# Mutating a nanobody against the flagellar protein FliT

The target was the flagellar protein FliT from Gammaproteobacteria: MPNAADRYQQLQLITLGEQLTEALRAKDWERVGQVDLQVRRCLAELATVESPSPELQKLKTQLHELYARVLPAYANACEQLRQLLINHMDYAEGRSAYLRTDLLQGER

The starting binder was a nanobody (VHH) of 125 residues: DVQLVESGGGLVQPGGSLRLSCAASGFTSSNYYMGWFRQAPGKEREFIGAINWITGSTYYAISERGRFTISRDNSKNTLYLQMNSLRPEDTAVYYCAATDNLLIIPGSDDDYDYWGQGTLVTVSS

Predicted complex (target, then binder):
Amino acid sequence: MPNAADRYQQLQLITLGEQLTEALRAKDWERVGQVDLQVRRCLAELATVESPSPELQKLKTQLHELYARVLPAYANACEQLRQLLINHMDYAEGRSAYLRTDLLQGER
Amino acid sequence: DVQLVESGGGLVQPGGSLRLSCAASGFTSSNYYMGWFRQAPGKEREFIGAINWITGSTYYAISERGRFTISRDNSKNTLYLQMNSLRPEDTAVYYCAATDNLLIIPGSDDDYDYWGQGTLVTVSS
């Protein structure tokens, strides 16, 4: 039987997964990036867990499968936005030396 | 094993309301989604909405908003579909479905492993 800490970690993954899928459904790419950061922190904490329950391992597997499915679409959306912004700045300034804007931060 | 039993279907006049129930049994954990689908004669099965059983968060088909509400009673392992302002085009067999994969994007019937027998709703003018 999973202990209380393991169940809490399961709930964390379930909640973050919901936030990720909802942001993807809404095509809210900024939110996808914010949730992704939280997921990465959660997974890093879980990597130190000595004996994860079968339920926790199943959720981690399900999360990796979800990421494999949606990460290419997310990366493509972020690249399209970055190219649009770069082209606008380059047009306005010629060969502009301007730094990238916050719109390009979700590419990672 | 897992069993889903729908009830509450019947004949209702346009503009009326109906509440469907789906009693679930046989799950070994609370880590599941449950949802409602419907299938009108001669048409493809259509997603209505789903609920994450752990968090209670609901997801509805984009085309169906404001008239249907999904809810649950955890103590009875029962899913509900409240349907208001019913129209003749809502006539269909309504199915309850479930999966233990919590990280899905709801809306695809291929993601659901367990299905009830269906309950008929007829909206007749």

All structures and binding outcomes here were computed, and none was measured. Numbering runs sequentially along each chain, with no antibody scheme applied.

The site lay on a helical face of FliT, where Ile14, Leu59, Leu63 and Leu66 formed a hydrophobic patch among polar and charged residues. The binder's CDR3 covered this patch with Leu102, Leu103 and Ile105, while its Asp100 paired with target Lys58. From CDR2, Asn52, Thr55 and Ser57 hydrogen-bonded to target Glu18, and from CDR1, Asn31 reached target Arg7.

## Variant 1: I54Y

Compared with the starting design, I54Y was predicted to preserve affinity. In CDR2, Ile54 had rested against target Ile14, and the tyrosine kept that contact while extending to Leu11. Nearby, binder Tyr59 gained a hydrogen bond to target Glu18 as Ser57 lost its own, so gains and losses may have cancelled. The mutation was not kept.

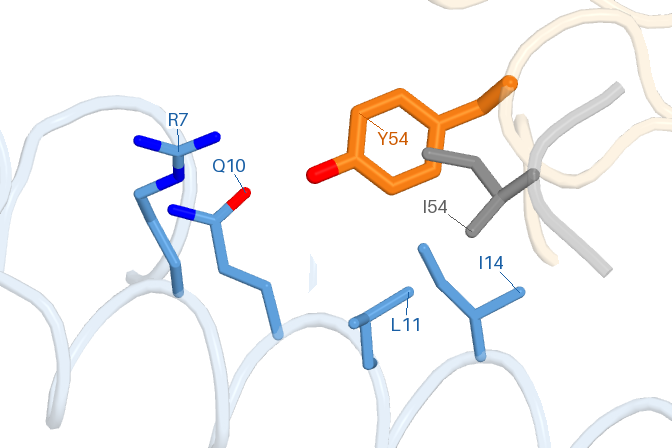
I54Y near target Arg7, Leu11 and Ile14, with the old side chain in gray, the new one in orange and target residues in blue. Throughout, dashed lines are the polar contacts of just the one model drawn; the text goes by what most predictions agree on, which may be fewer bonds.

## Variant 2: N52W

In predicted binding, the N52W variant was impaired. Asn52 of CDR2 had lain against target Glu18 and hydrogen-bonded to it, whereas the tryptophan variant could not be placed reliably. The indole was probably too bulky for the polar cluster around that carboxylate, and Asn52 stayed.

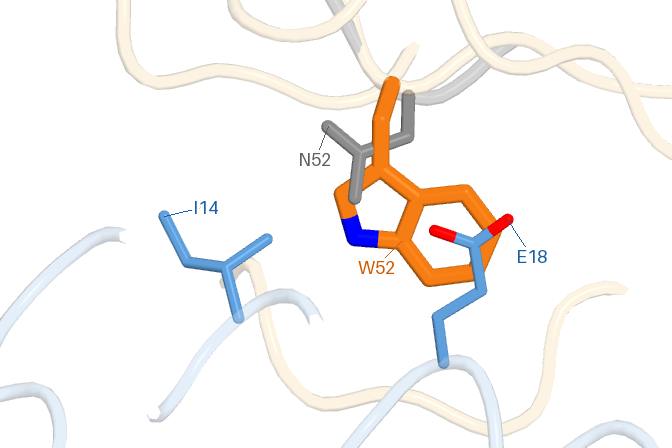
N52W with target Ile14 and Glu18.

## Variant 3: N31L

The modelled effect of N31L, judged against the starting design, was a reduction in binding. Leucine could not reproduce the side-chain hydrogen bond from this CDR1 position to target Arg7, and it would put a greasy group beside a charge. That mismatch is only a possible explanation, since no dependable pose emerged. The mutation was dropped.

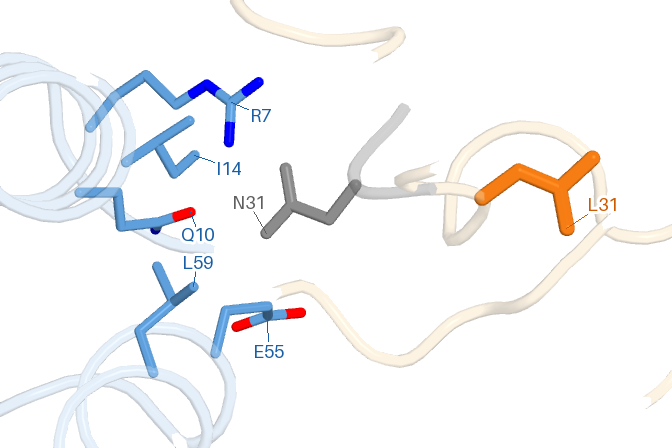
N31L laid onto the earlier design's pose, with target Arg7, Gln10 and Ile14.

## Variant 4: N31S

N31S in the binder left computed binding about as it was. Serine made no lasting contact with the target, so the hydrogen bond to Arg7 appeared dispensable. This suggested that leucine's trouble had been its size or hydrophobicity more than the missing bond. The starting design remained the best so far.

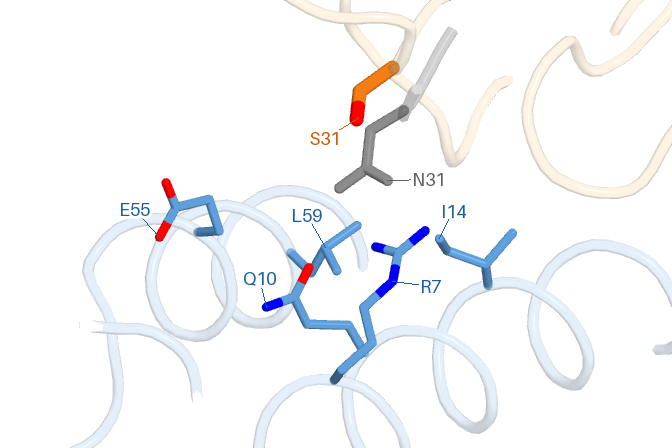
N31S with target Arg7, Gln10 and Ile14.

## Variant 5: Y33H and N101Q

For Y33H with N101Q, the predicted verdict was neutral for binding. Tyr33 in CDR1 had only grazed target Glu18, and histidine held no steady contact. In CDR3, Asn101 had packed against target Gln62, which glutamine merely brushed. Binder Asp100 also lost its salt bridge and backbone hydrogen bond, perhaps offset by new hydrogen bonds from Tyr59 to target Glu18 and from the Leu103 backbone to Gln62. Neither mutation was retained.

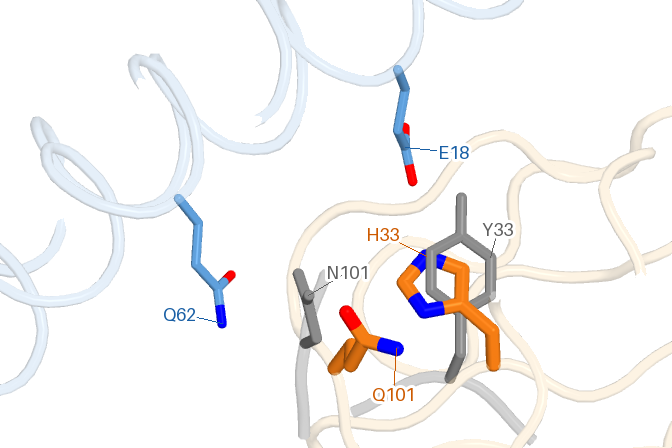
Y33H and N101Q with target Glu18 and Gln62.

## Variant 6: I54L

With I54L in place, the binder was expected to hold the target about as well as before. Leucine touched target Ile14 more lightly than isoleucine had, at no evident cost. Taken with the tyrosine result, this made position 54 look tolerant of different large side chains. Ile54 stayed.

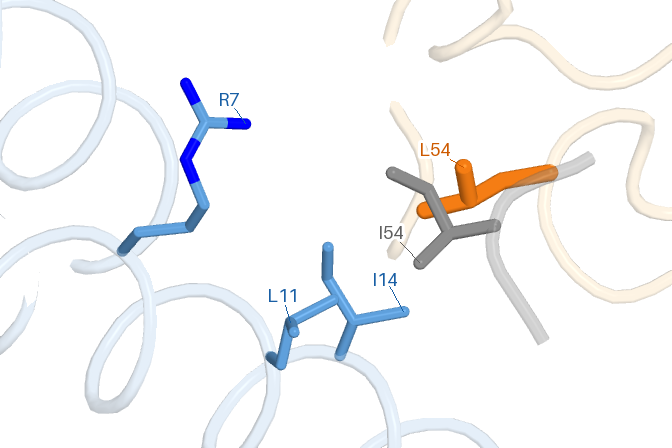
I54L with target Arg7, Leu11 and Ile14.

## Variant 7: L102G

L102G, compared with the starting design, was predicted to reduce affinity. Leu102 in CDR3 had packed against target Ile14 and Leu59 while its backbone hydrogen-bonded to Gln62. The glycine variant had no well-defined pose and was discarded. Removing the side chain presumably uncovered hydrophobic surface and loosened the loop.

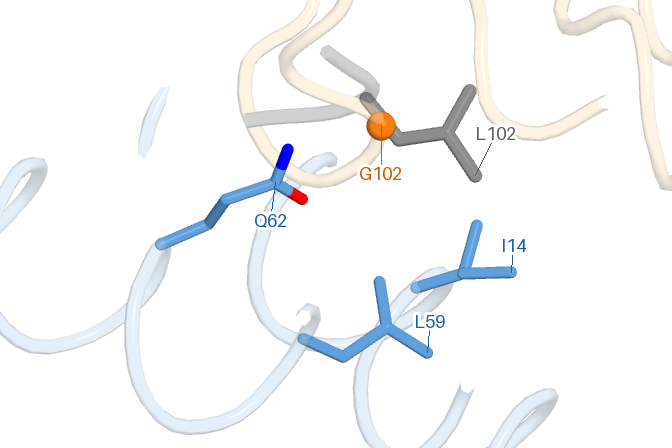
L102G with target Ile14, Leu59 and Gln62.

## Variant 8: N31I and Y59K

The variant carrying N31I and Y59K was impaired in modelled binding. Asn31 had hydrogen-bonded to target Arg7, and Tyr59 in CDR2 had leaned on Arg25, but the replacements could not be located with confidence. Isoleucine may have repeated leucine's problem at position 31, or lysine may have sat poorly beside the target arginine. The two effects could not be separated, and both mutations were dropped.

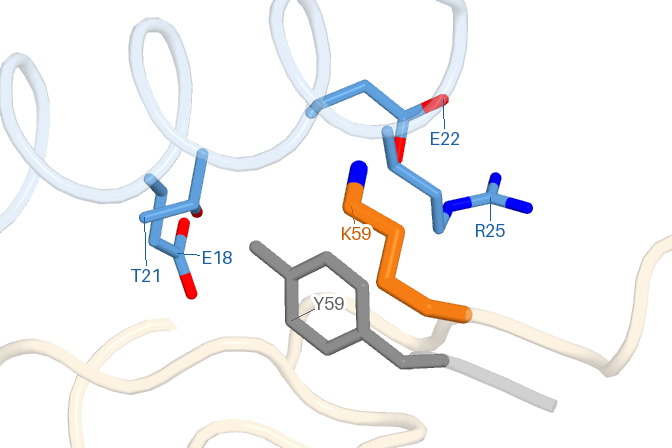
Y59K with target Glu18, Thr21, Glu22 and Arg25.

## Variant 9: D111W

The predicted effect of D111W, judged against the starting design, was an improvement in binding. Asp111 in CDR3 had made no steady contact, whereas tryptophan lay against target Glu65, Leu66 and Arg69. Its neighbour Asp110 gained a salt bridge to Arg69, and binder Leu103 picked up target Ile14, although Tyr59 came away from Arg25.

A broad indole can cover both a leucine and the aliphatic stems of charged side chains, so it probably extended the hydrophobic interface at its edge. This variant became the best design so far.

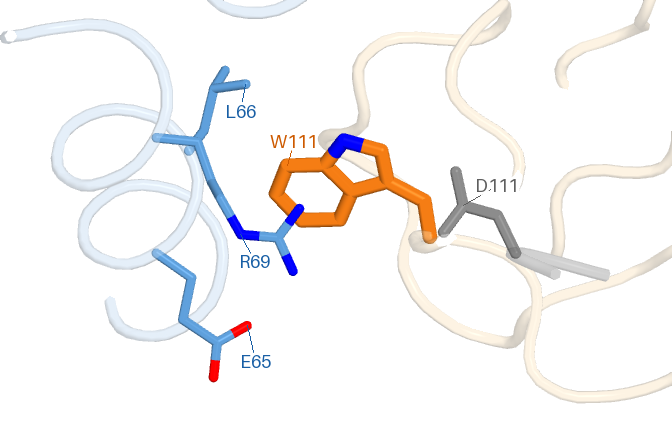
D111W with target Glu65, Leu66 and Arg69.

## Variant 10: S57E and I105V

S57E and I105V, added to the D111W design, greatly weakened computed binding. Ser57 had hydrogen-bonded to target Glu18, and Ile105 had covered Leu66 and Val70. No trustworthy pose remained. Glutamate beside Glu18 would invite repulsion, and valine would have less reach across the patch, so either could have contributed. Neither was kept.

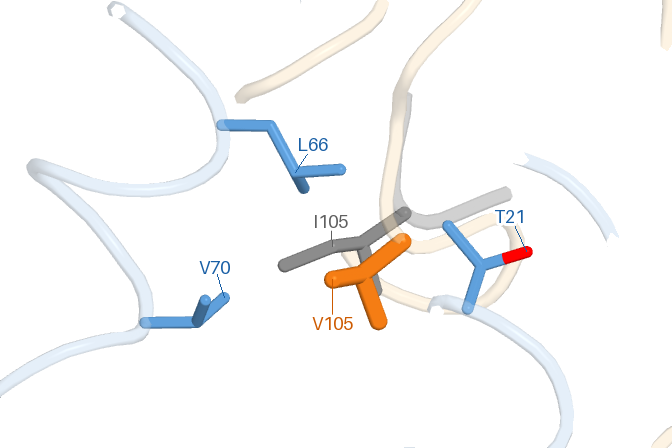
I105V with target Thr21, Leu66 and Val70.

## Variant 11: T55R and L102Y

The predicted verdict on T55R with L102Y was strongly destabilizing for binding. Thr55 had hydrogen-bonded to target Glu18, and Leu102 had fitted against Ile14 and Leu59. The variant's placement was uncertain, but both replacements were larger, and crowding at either position was plausible. The D111W design remained the best so far.

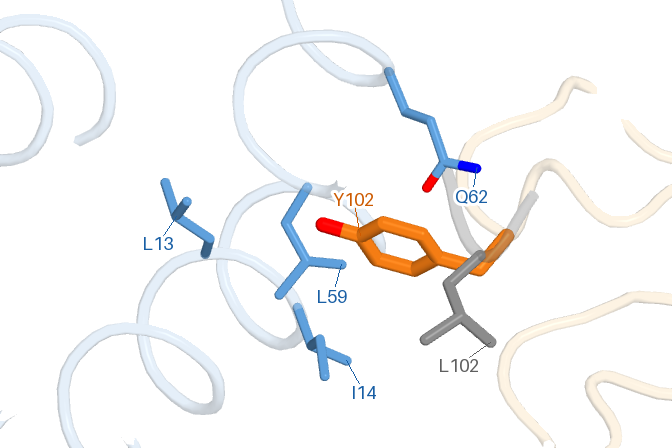
L102Y with target Leu13, Ile14, Leu59 and Gln62.

## Variant 12: S57R and D100P

With S57R and D100P in place, the binder was expected to bind less well than the best design so far. Arg57 gave up serine's hydrogen bond to target Glu18, lying along Glu18 and Glu22 and forming a salt bridge with the latter. Pro100 kept the backbone hydrogen bond to target Gln62 but lost aspartate's salt bridge to Lys58. The new ion pair apparently did not repay these losses, or proline strained CDR3. The pair was set aside.

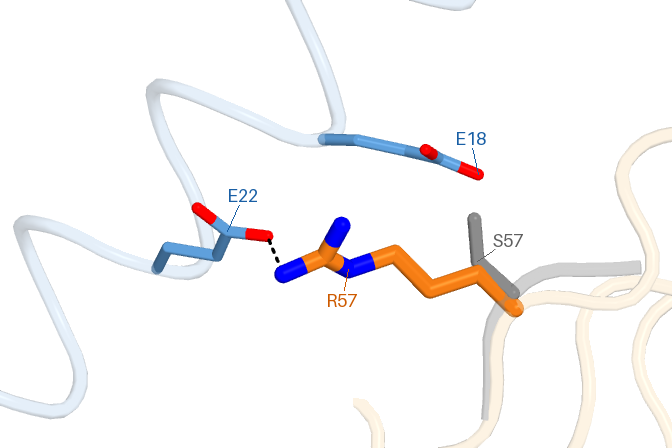
S57R with target Glu18 and Glu22.

## Variant 13: L103V and D110E

L103V with D110E, compared with the best design so far, was predicted to lower affinity. Leu103 had nestled among target Ile14, Leu59, Gln62 and Leu63, while Asp110 had paired with Arg69. Valine may have underfilled the patch, or the longer glutamate may have upset the salt bridge, but there was no reliable structure in which to check. Both were dropped.

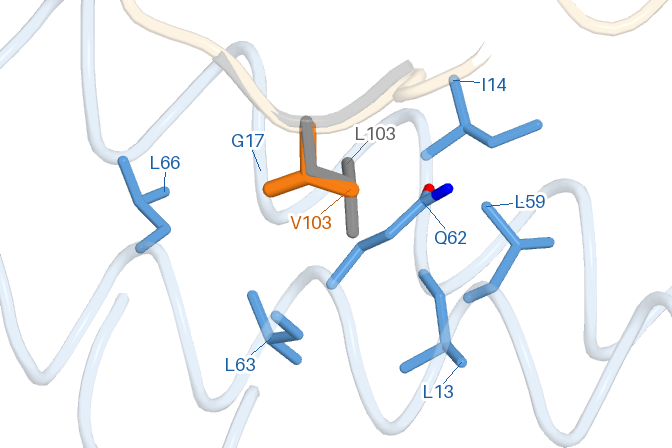
L103V with target Ile14, Leu59, Gln62 and Leu63.

## Variant 14: L102R and L103T

In modelled binding, the variant with L102R and L103T was severely impaired. These adjacent CDR3 leucines had together covered target Ile14, Leu59 and Leu63, and without them no convincing complex emerged. A charged side chain and a small polar one were probably poor partners for that nonpolar surface. Both leucines stayed.

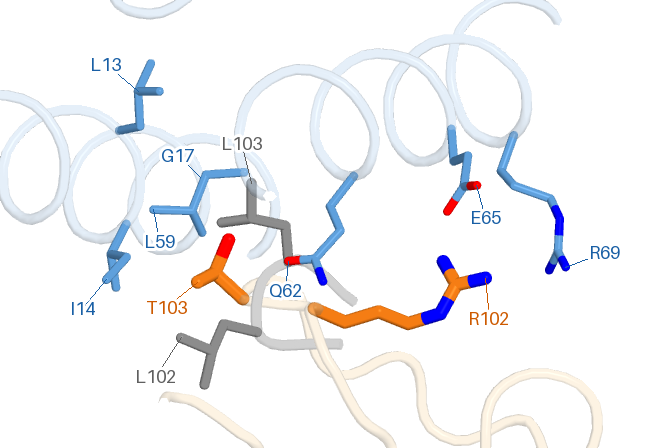
L102R and L103T laid onto the earlier design's pose, with target Ile14, Leu59 and Gln62.

## Variant 15: L103R

L103R alone greatly weakened predicted binding relative to the best design so far. Leucine had occupied the middle of the hydrophobic patch, and the arginine variant could not be positioned with any assurance. Here the loss belonged to a single mutation, most likely because a long, charged side chain was costly to bury among target Ile14, Leu59 and Leu63. It was discarded.

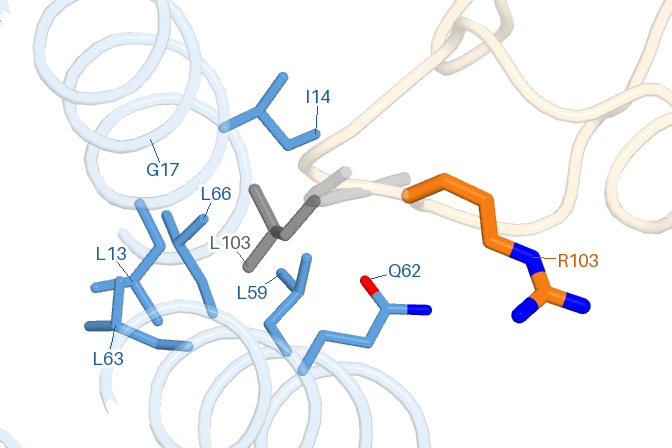
L103R with target Ile14, Leu59, Leu63 and Leu66.

## Variant 16: T55L

The computed effect of T55L, judged against the best design so far, was an improvement in binding. Leucine surrendered threonine's hydrogen bond to target Glu18 but still lay against that residue, and it now reached Ile14 as well. Meanwhile binder Tyr33 packed against Glu18 and hydrogen-bonded to it.

Position 55 thus sat where the polar cluster met the hydrophobic patch. Leucine seemed to add nonpolar contact there while other residues satisfied the carboxylate. T55L joined D111W in the best design so far.

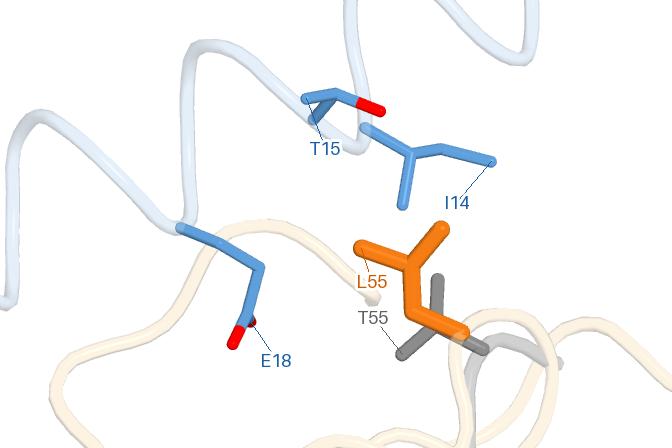
T55L with target Ile14, Thr15 and Glu18.

## Variant 17: N31T and L103R

For N31T with L103R, the modelled verdict was strongly destabilizing for binding. In the best design so far, Asn31 had no persistent contact, while Leu103 sat against target Gly17, Leu59, Gln62 and Leu63. The variant yielded no credible pose and was not kept. L103R had already caused a large predicted loss by itself, so little could be learned about threonine at position 31.

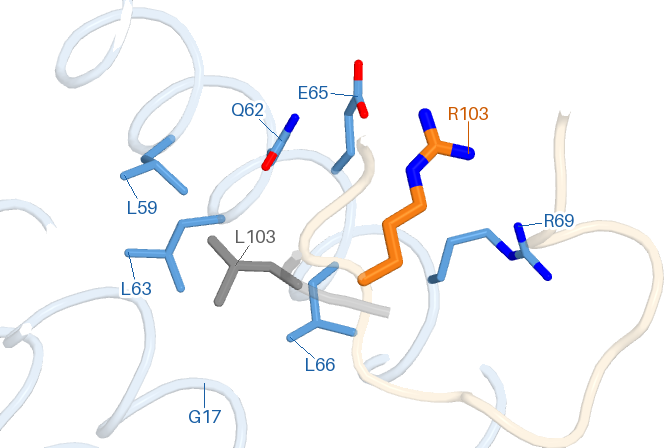
L103R laid onto the earlier design's pose, with target Gly17, Leu59, Gln62 and Leu63.

## Variant 18: N31D and Y59R

With N31D and Y59R in place, the binder was expected to bind better than the best design so far. Asp31 formed a salt bridge to target Arg7, where asparagine had no longer held a contact. Tyr59 had been hydrogen-bonding to target Glu18 and resting on Glu18 and Glu22. Arginine formed salt bridges with both glutamates and hydrogen-bonded to Thr21 and the Glu18 backbone. It also packed against target Arg25, bringing like charges close together.

Both mutations supplied complementary charges, and the glutamates may have offset the repulsion from Arg25. Neither mutation was tested alone, so the credit belonged to the pair, and both were carried forward.

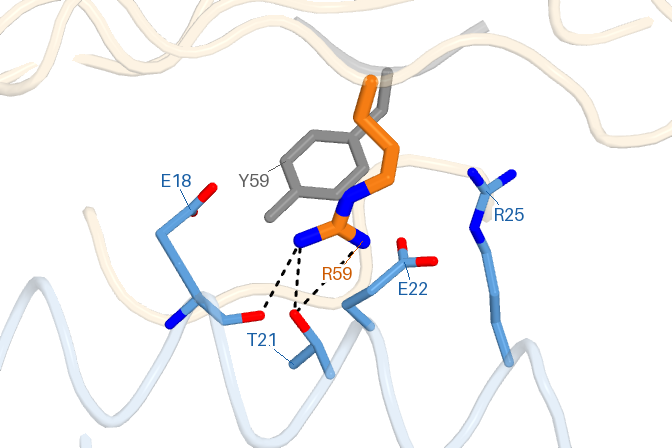
Y59R with target Glu18, Thr21, Glu22 and Arg25.

## Variant 19: L103R and I104M

L103R with I104M, compared with the best design so far, was predicted to reduce affinity sharply. Leu103 had been seated among target Ile14, Leu59, Gln62 and Leu63, whereas Ile104 only skimmed Thr21 and Leu66. The new contacts could not be established. Arginine in the hydrophobic patch was again the likely cause, leaving methionine's effect unknown, and neither mutation was kept.

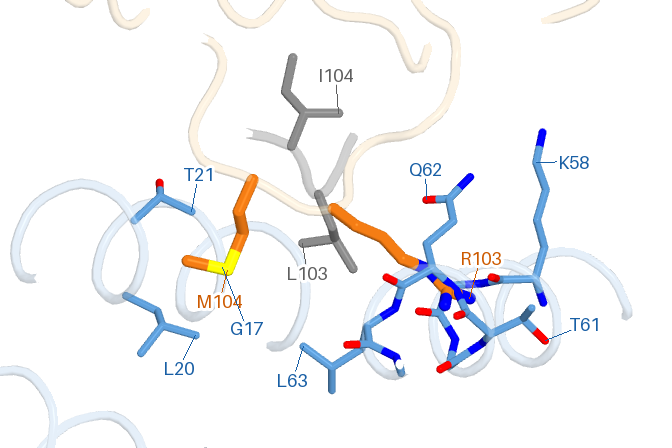
L103R and I104M laid onto the earlier design's pose, with target Thr21, Leu59, Gln62 and Leu63.

## The final design

The best design overall carried N31D, T55L, Y59R and D111W: DVQLVESGGGLVQPGGSLRLSCAASGFTSSDYYMGWFRQAPGKEREFIGAINWILGSTRYAISERGRFTISRDNSKNTLYLQMNSLRPEDTAVYYCAATDNLLIIPGSDDWYDYWGQGTLVTVSS

It was predicted to bind far better than the starting design, although confidence in its modelled interface was only moderate.

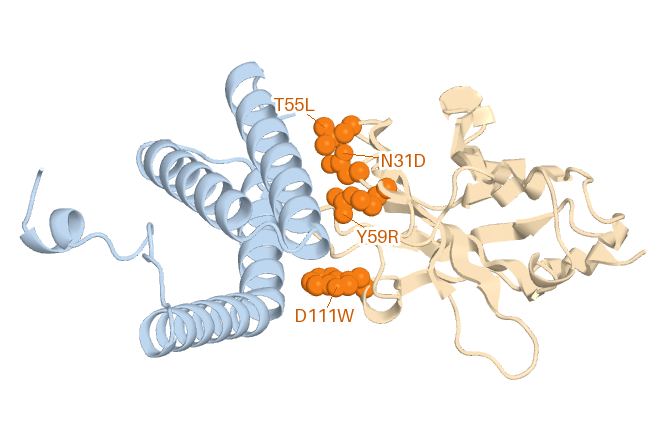
The whole final complex, with the target in pale blue, the binder in pale orange and the side chains that differ from the start as orange spheres.

## What FliT wants from a binder

The predictions favored an aliphatic centre in CDR3, with binder Leu102 and Leu103 over the patch formed by target Ile14, Leu59 and Leu63. Beside it, they favored a large aromatic at binder position 111 against target Leu66 and Arg69, a surface that Ile105 also covered. On the CDR2 side, leucine was preferred to threonine at position 55, within reach of target Ile14, while position 54 was more forgiving.

Around that centre, the favored design matched the target's polar groups. Binder Tyr33, Asn52 and Ser57 hydrogen-bonded to target Glu18, and Arg59 bridged Glu18 and Glu22. Binder aspartates at positions 31, 100 and 110 faced target Arg7, Lys58 and Arg69, respectively, although no variant isolated the worth of any one of these salt bridges.

The predictions argued most clearly against replacing either central leucine, since every variant that did so fared worse, and arginine at position 103 far worse. They also disfavored tryptophan at position 52, hydrophobic side chains at position 31 and, on the weaker evidence of paired mutations, a long charged residue in place of Ser57.